# Substitutions in a nanobody against a bacterial DUF6471 protein

The target is a bacterial DUF6471 domain-containing protein, and the sequence used here may be just one domain of it. The site is mostly helical, with adjoining loop residues, and mixes hydrophobic and charged side chains.

Target: MSQDWERKVKGMLKAELKRRDVTYQQLAEKLAVIGVSETPENIANKISRGRFSAVFLVQCLEVIGVTNVRLD

Starting nanobody: QVQLQESGGGLVQAGGSLRLSCAAAGRTPFVIGVGWFRQAPGKEREFVGTMISIGGSIYYADSVKGRFIISRDNAKNTVYLQMNSLKPEDTAVYYCAALFRGDAGGGGDIYWGQGTQVTVSS

Computed backbone of the complex, before any changes:
Amino acid sequence: MSQDWERKVKGMLKAELKRRDVTYQQLAEKLAVIGVSETPENIANKISRGRFSAVFLVQCLEVIGVTNVRLD
Amino acid sequence: QVQLQESGGGLVQAGGSLRLSCAAAGRTPFVIGVGWFRQAPGKEREFVGTMISIGGSIYYADSVKGRFIISRDNAKNTVYLQMNSLKPEDTAVYYCAALFRGDAGGGGDIYWGQGTQVTVSS
């Protein structure tokens, strides 16, 4: 049950990064501009687990310019 | 293209104040955030503070909280870093970085200024 939800959240974020051609290195650089310190390795680990906070999710979406998210 | 230019650095006595400017020139898309950073000789670049467009939120590193104030002049397309109660430890080259929202399909771009030297004498 929780793994299905974790997979969904992971998939949402990965899809947006892929759509915008943003690497984890580039994501780390963008997050740094808004004061969020993450290494590319930690980003990869968080995304792989699908257990990142809602705050982290919103920070990532914001710095790559996502304004709308679809749950389907 | 966006070009960023920092200005306002200089030499100041401990306890003094300086105001840095980060001016954007050229065509400017939507700004997601503007961050201030500094790098002292022999040290890694460190975060100083950021202004985020959504909600107008401003965040500071603990080392400068209460002493530094970020503000914006939309008419001049400029972000300021007011530095009060300066300490010798604040001596560094200060940089601004702007994160712009990308056009359709893009992830956005980061632009860095060239830096401005701040030296605080004891």
């Amino acid at each position: 049950m929780s793994q299905d939800w974790e997979r969904k959240v992971k998939g949402m974020l990965k899809a947006e990064l892929k759509r915008r051609d943003v690497t984890y290195q580039q994501l780390a650089e963008k997050l740094a501009v808004i004061g969020v310190s993450e290494t590319p390795e930690n980003i990869a680990n968080k995304i792989s687990r699908g257990r990142f906070s809602a705050v982290f999710l919103v920070q990532c979406l914001e710095v790559i310019g996502v304004t709308n998210v679809r749950l389907d | 293209q966006v070009q960023l230019q920092e200005s306002g650095g200089g030499l100041v006595q401990a306890g003094g104040s300086l105001r840095l400017s980060c001016a954007a020139a050229g065509r400017t898309p939507f700004v997601i955030g503007v961050g201030w950073f500094r790098q002292a000789p022999g040290k890694e670049r460190e975060f100083v503070g950021t202004m985020i467009s959504i909600g107008g939120s401003i965040y500071y590193a603990d080392s400068v909280k209460g002493r530094f104030i970020i503000s914006r002049d939309n008419a001049k397309n400029t972000v300021y870093l007011q530095m009060n109660s300066l300490k010798p430890e604040d001596t560094a080259v200060y940089y601004c970085a702007a994160l712009f929202r990308g056009d359709a399909g893009g992830g956005g771009d980061i632009y860095w200024g060239q830096g401005t030297q701040v030296t605080v004498s004891s």

Numbering runs sequentially along each chain and follows no antibody scheme. All structures and binding effects described here are computed, not measured.

At the start, the nanobody's Phe37, Thr50, Ile52, Leu99 and Ile110 gather around target Val33 and Ile34, while its CDR3 backbone hydrogen-bonds to target Lys30. Each design makes substitutions in the nanobody and is compared with the running best, initially the starting sequence.

## Gly35 to Val and Gly106 to Trp

With Gly35 to Val and Gly106 to Trp, the design is expected to be a much weaker binder. Gly35 in CDR1 originally grazes target Val33, and Gly106 in CDR3 brushes target Arg20 and Ile64. The variant cannot be placed reliably on the target. A branched side chain at 35 may crowd the interface, but the two substitutions cannot be separated.

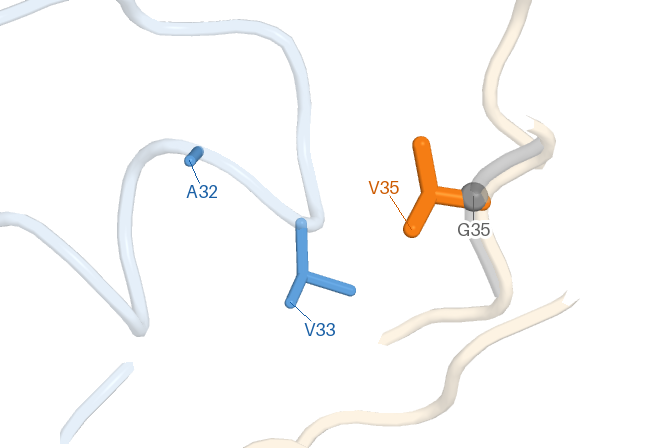
Gly35 to Val overlaid on the earlier pose beside target Ala32 and Val33, with the old side chain gray, the new one orange and target residues blue. Dashes in these pictures mark polar contacts in a single prediction; some don't hold up in repeat predictions, and the text doesn't count them.

## Gly107 to Arg

Gly107 to Arg leaves predicted binding about the same. The glycine's backbone hydrogen bond to target Lys30 gives way to a salt bridge with target Asp21. One polar interaction may simply offset the other, and the running best stands.

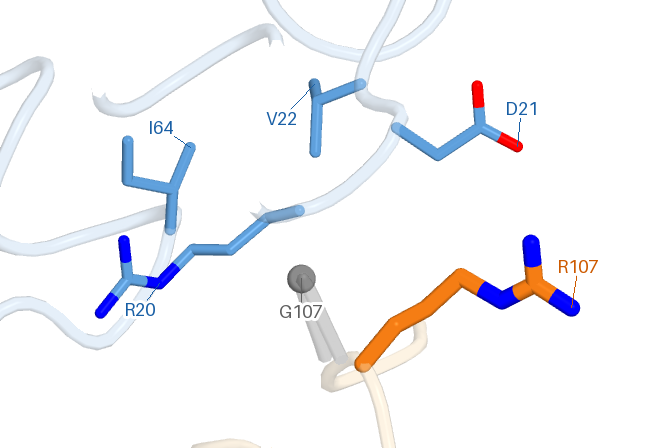
Gly107 to Arg with target Arg20, Asp21, Val22 and Ile64.

## Gly106 to Phe

Changing Gly106 to Phe is expected to make little difference. The glycine only skims target Arg20 and Ile64, and the phenylalanine finds no lasting partner. A ring seems to be tolerated here without adding anything, so it is not kept.

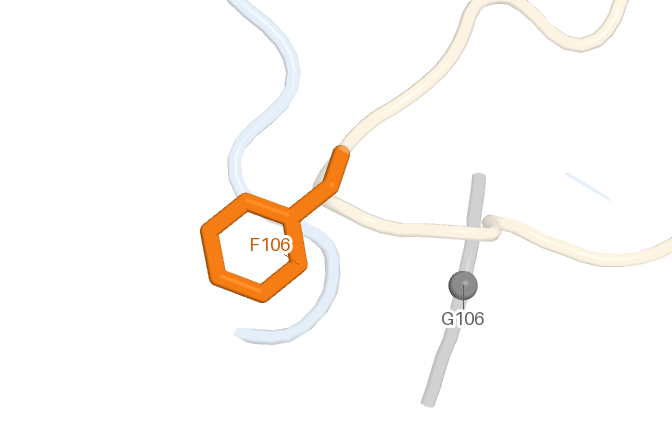
Gly106 to Phe, with the old binder overlaid on the new pose and no target residue close enough to draw.

## Phe30 to Arg and Gly105 to Thr

Phe30 to Arg plus Gly105 to Thr gives a binder of much the same expected strength. Position 30 in CDR1 stays off the target either way, and Thr105 loses the glycine's faint touch on target Arg20. Both appear peripheral, and neither substitution is carried forward.

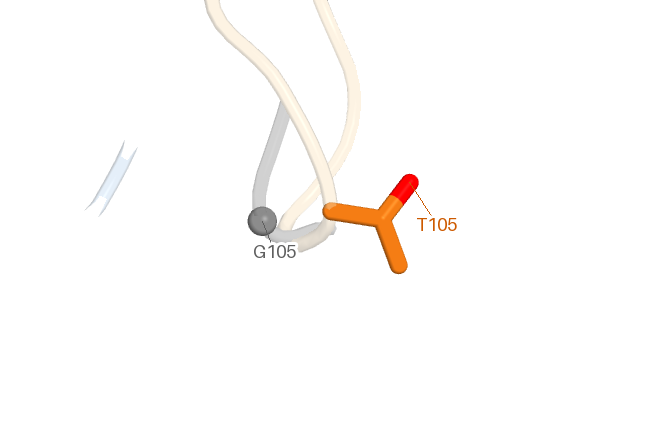
Gly105 to Thr, with no target residue near enough to show.

## Leu99 to Phe and Gly108 to Asp

A far weaker binder is expected from Leu99 to Phe with Gly108 to Asp. In the running best, Leu99 nestles against target Lys30, Val33 and Val63, and the Gly108 backbone hydrogen-bonds to that lysine. The variant has no dependable modelled pose. The ring may not fit the leucine's space, or the aspartate's charge may be poorly accommodated.

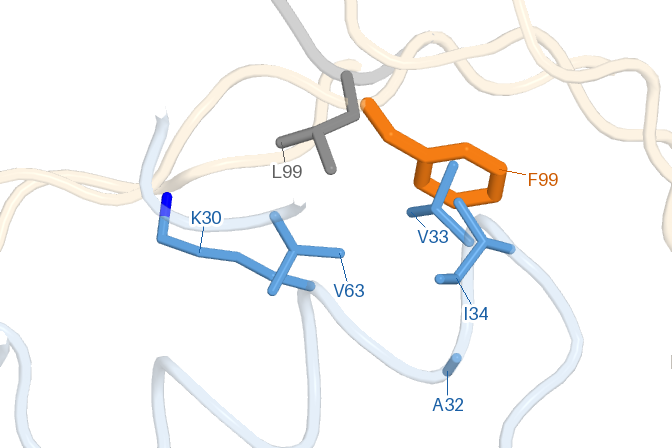
Leu99 to Phe overlaid on the earlier pose, with target Lys30, Ala32, Val33, Ile34 and Val63.

## Thr50 to Gln and Leu99 to Ile

The design with Thr50 to Gln and Leu99 to Ile is also expected to bind far more weakly. Thr50 in CDR2 normally hydrogen-bonds to the backbone of target Val33 and rests against target Ile34, near Leu99's hydrophobic contacts. No convincing binding arrangement emerges for the variant. Glutamine is longer than threonine, and isoleucine branches closer to the backbone than leucine, so either could upset a close fit.

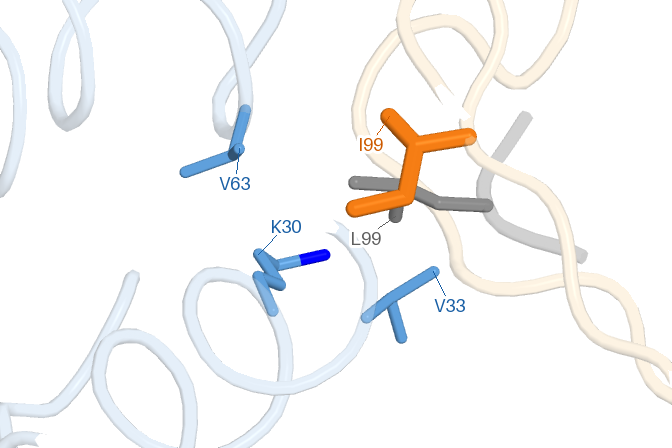
Leu99 to Ile with target Lys30, Val33 and Val63.

## Gly33 to Ala and Gly107 to Arg

Combining Gly33 to Ala with Gly107 to Arg is expected to give a stronger binder, which becomes the running best. Gly33 in CDR1 grazes target Val33, and the alanine lightly reaches target Ile34 too. Arg107 gives up the backbone bond to target Lys30 and only brushes target Gln26. Elsewhere, the nanobody's Phe47 gains contact with target Ile34, and its Ile52 with target Glu62.

Since Arg107 alone makes little difference, the alanine probably matters, at least in this pairing. Its methyl group may fill a small gap or steady the backbone.

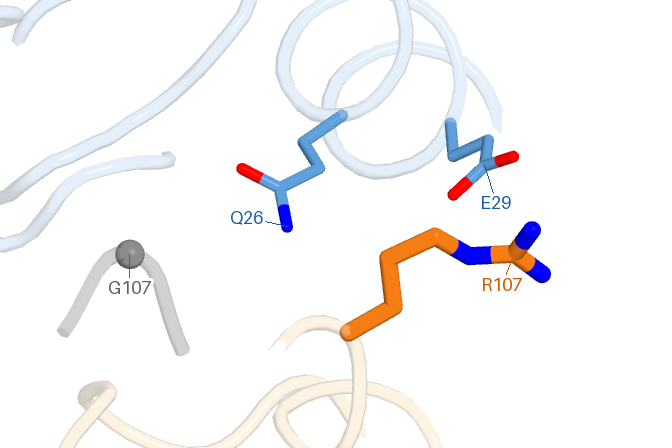
Gly107 to Arg with target Gln26 and Glu29, the old binder overlaid on the new pose.

## Leu99 to Asn and Asp109 to Tyr

Leu99 to Asn together with Asp109 to Tyr is expected to weaken binding greatly. In the running best, Asp109 forms a salt bridge with target Lys30, beside Leu99. The variant's position on the target is uncertain. A polar amide is a poor chemical match for the target valines that Leu99 covers, though the tyrosine may contribute too.

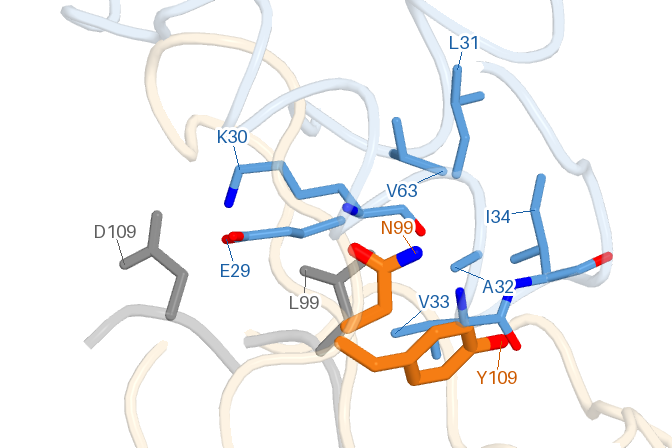
Leu99 to Asn and Asp109 to Tyr overlaid on the earlier pose, with target Glu29 through Ile34 and Val63.

## Gly108 to Thr

Gly108 to Thr is expected to make a stronger binder and takes over as the running best. By this stage the glycine has no persistent contact with the target. Threonine hydrogen-bonds to target Lys30 through both backbone and side chain, bonds to the backbone of target Val63, and lies against target Val63 and Ile64. Its hydroxyl and methyl groups seem well suited to a spot where polar groups border hydrophobic ones.

The nanobody's Arg101 also reaches target Thr67. In exchange, Ile32 loses target Val63, and the recently gained Phe47 and Ile52 contacts disappear.

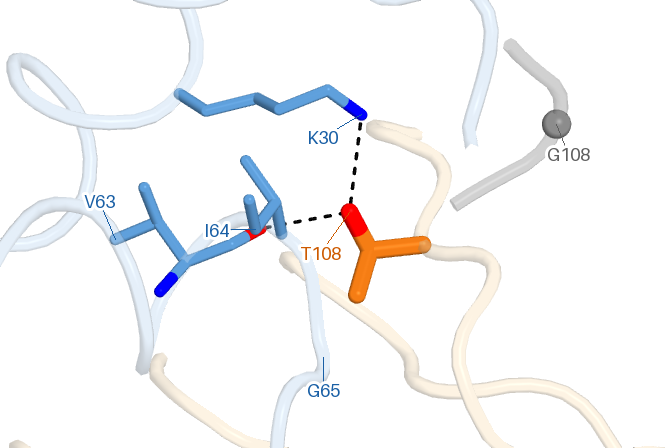
Gly108 to Thr with target Lys30, Val63, Ile64 and Gly65, the old binder overlaid on the new pose.

## Gly35 to Ser and Thr50 to Trp

Gly35 to Ser with Thr50 to Trp yields a much weaker predicted binder. Where the glycine only grazes target Val33, serine sits against it and hydrogen-bonds to its backbone. Trp50 still touches target Ile34, but its hydrogen bond goes to that residue's backbone instead of Val33's. These reasonable-looking contacts do not explain the drop, although crowding is possible.

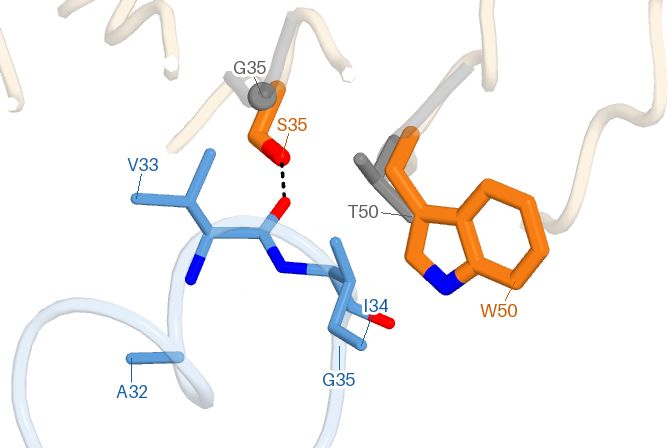
Thr50 to Trp and Gly35 to Ser with target Ala32, Val33, Ile34 and Gly35.

## Asp109 to Val and Ile110 to Trp

Substituting Asp109 to Val and Ile110 to Trp is expected to produce a far weaker binder. Asp109 now makes only marginal contact with target Lys30, whereas Ile110 lies across target Glu29, Lys30 and Val33. The variant does not settle into a trustworthy pose. Tryptophan may be too bulky for the isoleucine's place, though the valine cannot be excluded.

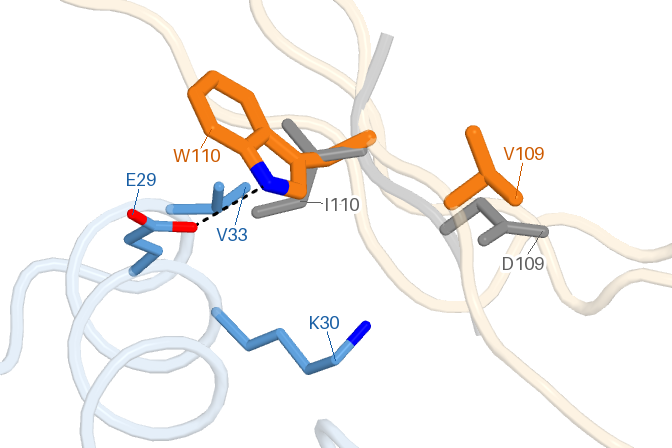
Ile110 to Trp and Asp109 to Val with target Glu29, Lys30 and Val33.

## Arg101 to Ser and Thr108 to Tyr

Expected binding is weaker after Arg101 to Ser and Thr108 to Tyr. Arg101 stretches over target Gly65 and Thr67, and Thr108 links target Lys30 to Val63, but neither replacement holds onto the target. Serine is probably too short, and tyrosine too large for the threonine's niche. The nanobody's Ile32 also loses target Glu62, while Phe47 regains target Ile34.

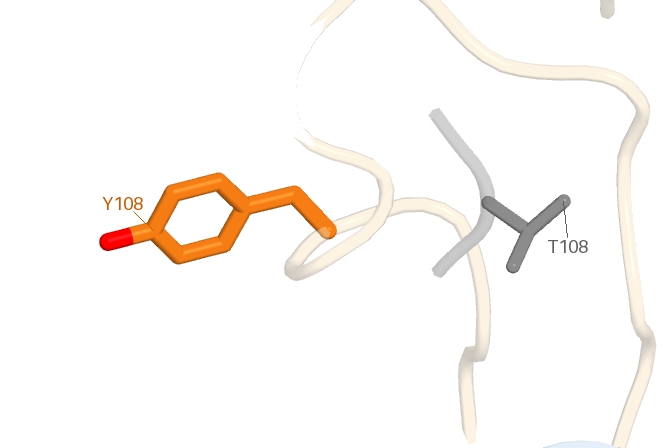
Thr108 to Tyr, with the old binder overlaid on the new pose and no target residue within drawing range.

## Val31 to Leu and Asp109 to Ala

The design carrying Val31 to Leu and Asp109 to Ala is expected to be a stronger binder, and it becomes the running best. Neither residue at 31 engages the target, and Ala109 just skims target Lys30, as the aspartate does. The visible gain is that the nanobody's Arg107 now leans on target Arg20. The effect may be indirect, through loop shape, and neither substitution can be credited individually.

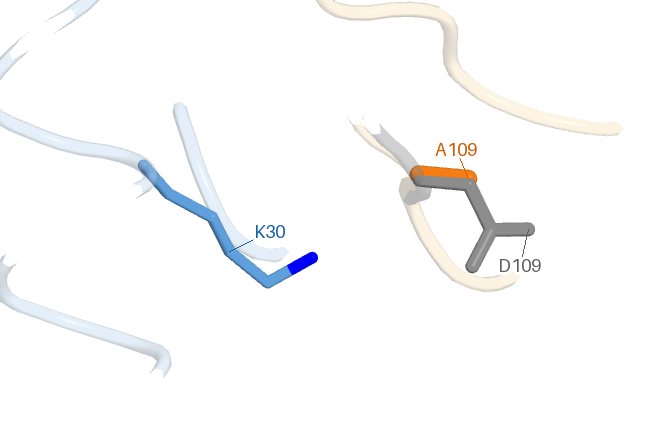
Asp109 to Ala beside target Lys30.

## Arg101 to Tyr

Arg101 to Tyr is expected to be a weaker binder than the running best. Tyrosine keeps the arginine's contact with target Gly65 but misses Thr67, and the nanobody's Leu99 slips off target Val33. A long, flexible side chain seems to follow this target loop better than a rigid ring.

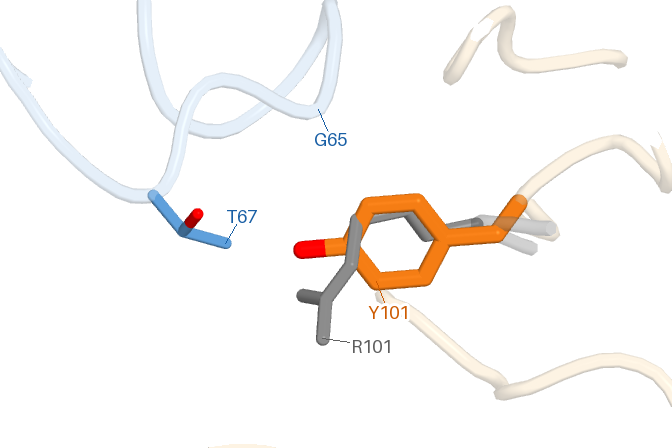
Arg101 to Tyr with target Gly65 and Thr67.

## Thr108 to Ile and Ile110 to Leu

Pairing Thr108 to Ile with Ile110 to Leu lowers the expected binding strength. Ile108 keeps the backbone bond to target Lys30 and touches target Val63, Ile64 and Gly65, but has no hydroxyl for threonine's side-chain hydrogen bonds. Leu110 retains target Glu29 while losing Lys30 and Val33.

The nanobody's Arg101 trades its packing along the target loop for a hydrogen bond to the Gly65 backbone, and its Ile32 leaves target Glu62. Either substitution could account for the decline.

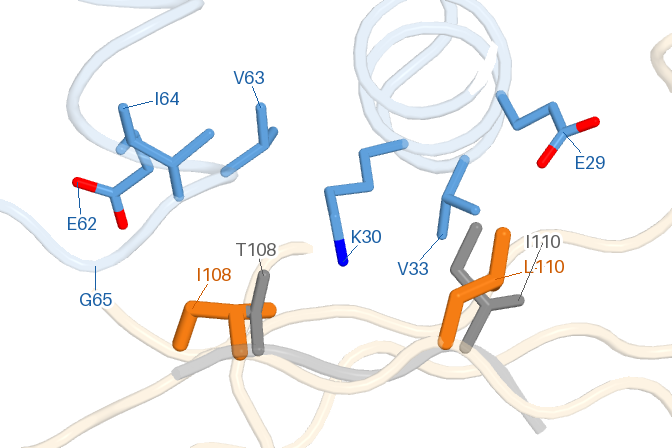
Thr108 to Ile and Ile110 to Leu with target Glu29, Lys30, Val33 and Glu62 through Gly65.

## Ile32 to Ser and Ala97 to Lys

Ile32 to Ser with Ala97 to Lys is expected to make a much weaker binder. Serine keeps only a trace of the isoleucine's contact with target Glu62. Lys97 presses against target Val33, which the alanine merely grazes, possibly forcing a charge into hydrophobic surroundings.

The nanobody's Thr50 loses its bond to the target Val33 backbone, and Phe37 loses target Ala32. Renewed contacts from Phe47 to target Ile34 and Ile52 to target Glu62 apparently do not compensate.

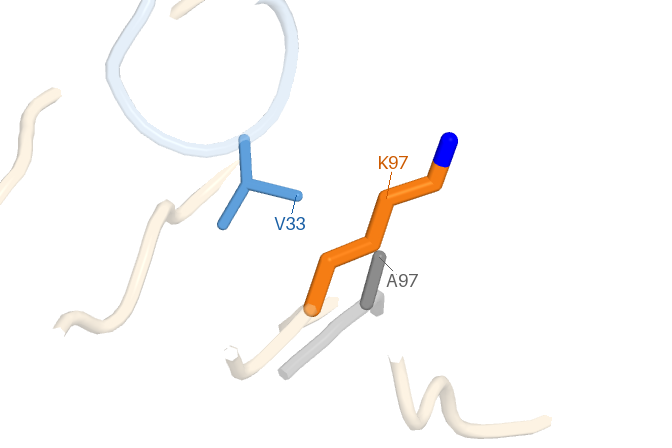
Ala97 to Lys beside target Val33.

## The final design and what the target wants

The best design carries Val31 to Leu, Gly33 to Ala, Gly107 to Arg, Gly108 to Thr and Asp109 to Ala. It is expected to be a much stronger binder than the start, and its interface is modelled with confidence.

Final nanobody: QVQLQESGGGLVQAGGSLRLSCAAAGRTPFLIAVGWFRQAPGKEREFVGTMISIGGSIYYADSVKGRFIISRDNAKNTVYLQMNSLKPEDTAVYYCAALFRGDAGGRTAIYWGQGTQVTVSS

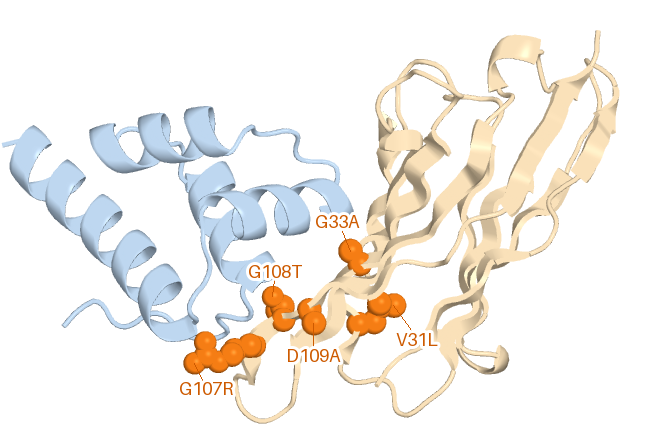
The whole final complex, with the target pale blue, the binder pale orange and side chains that differ from the start as orange spheres.

The predictions favor close hydrophobic cover from target Ala32 to Gly35 and over target Val63, supplied by the nanobody's Phe37, Phe47, Ile52, Leu99 and Ile110. Its Ile32 adds contact with target Glu62. They also favor small residues nearby: alanine at binder position 33, glycine at 35 and alanine at 97.

Threonine suits binder positions 50 and 108, where it both packs and hydrogen-bonds to the target backbone, with Thr108 also holding target Lys30. At the edges, the binder's Arg101 spans target Gly65 and Thr67, and its Arg107 ends up bonded to the backbone of target Arg19 and Arg20, although that arginine brings no predicted gain alone. An acidic residue at binder position 109 appears unnecessary.

The predictions argue against enlarging binder positions 35, 50 or 97, reshaping Leu99 or Ile110, removing the Thr108 hydroxyl, or replacing Arg101 with a ring. Apart from the last, these warnings come from paired substitutions, so the blame on any one position remains tentative.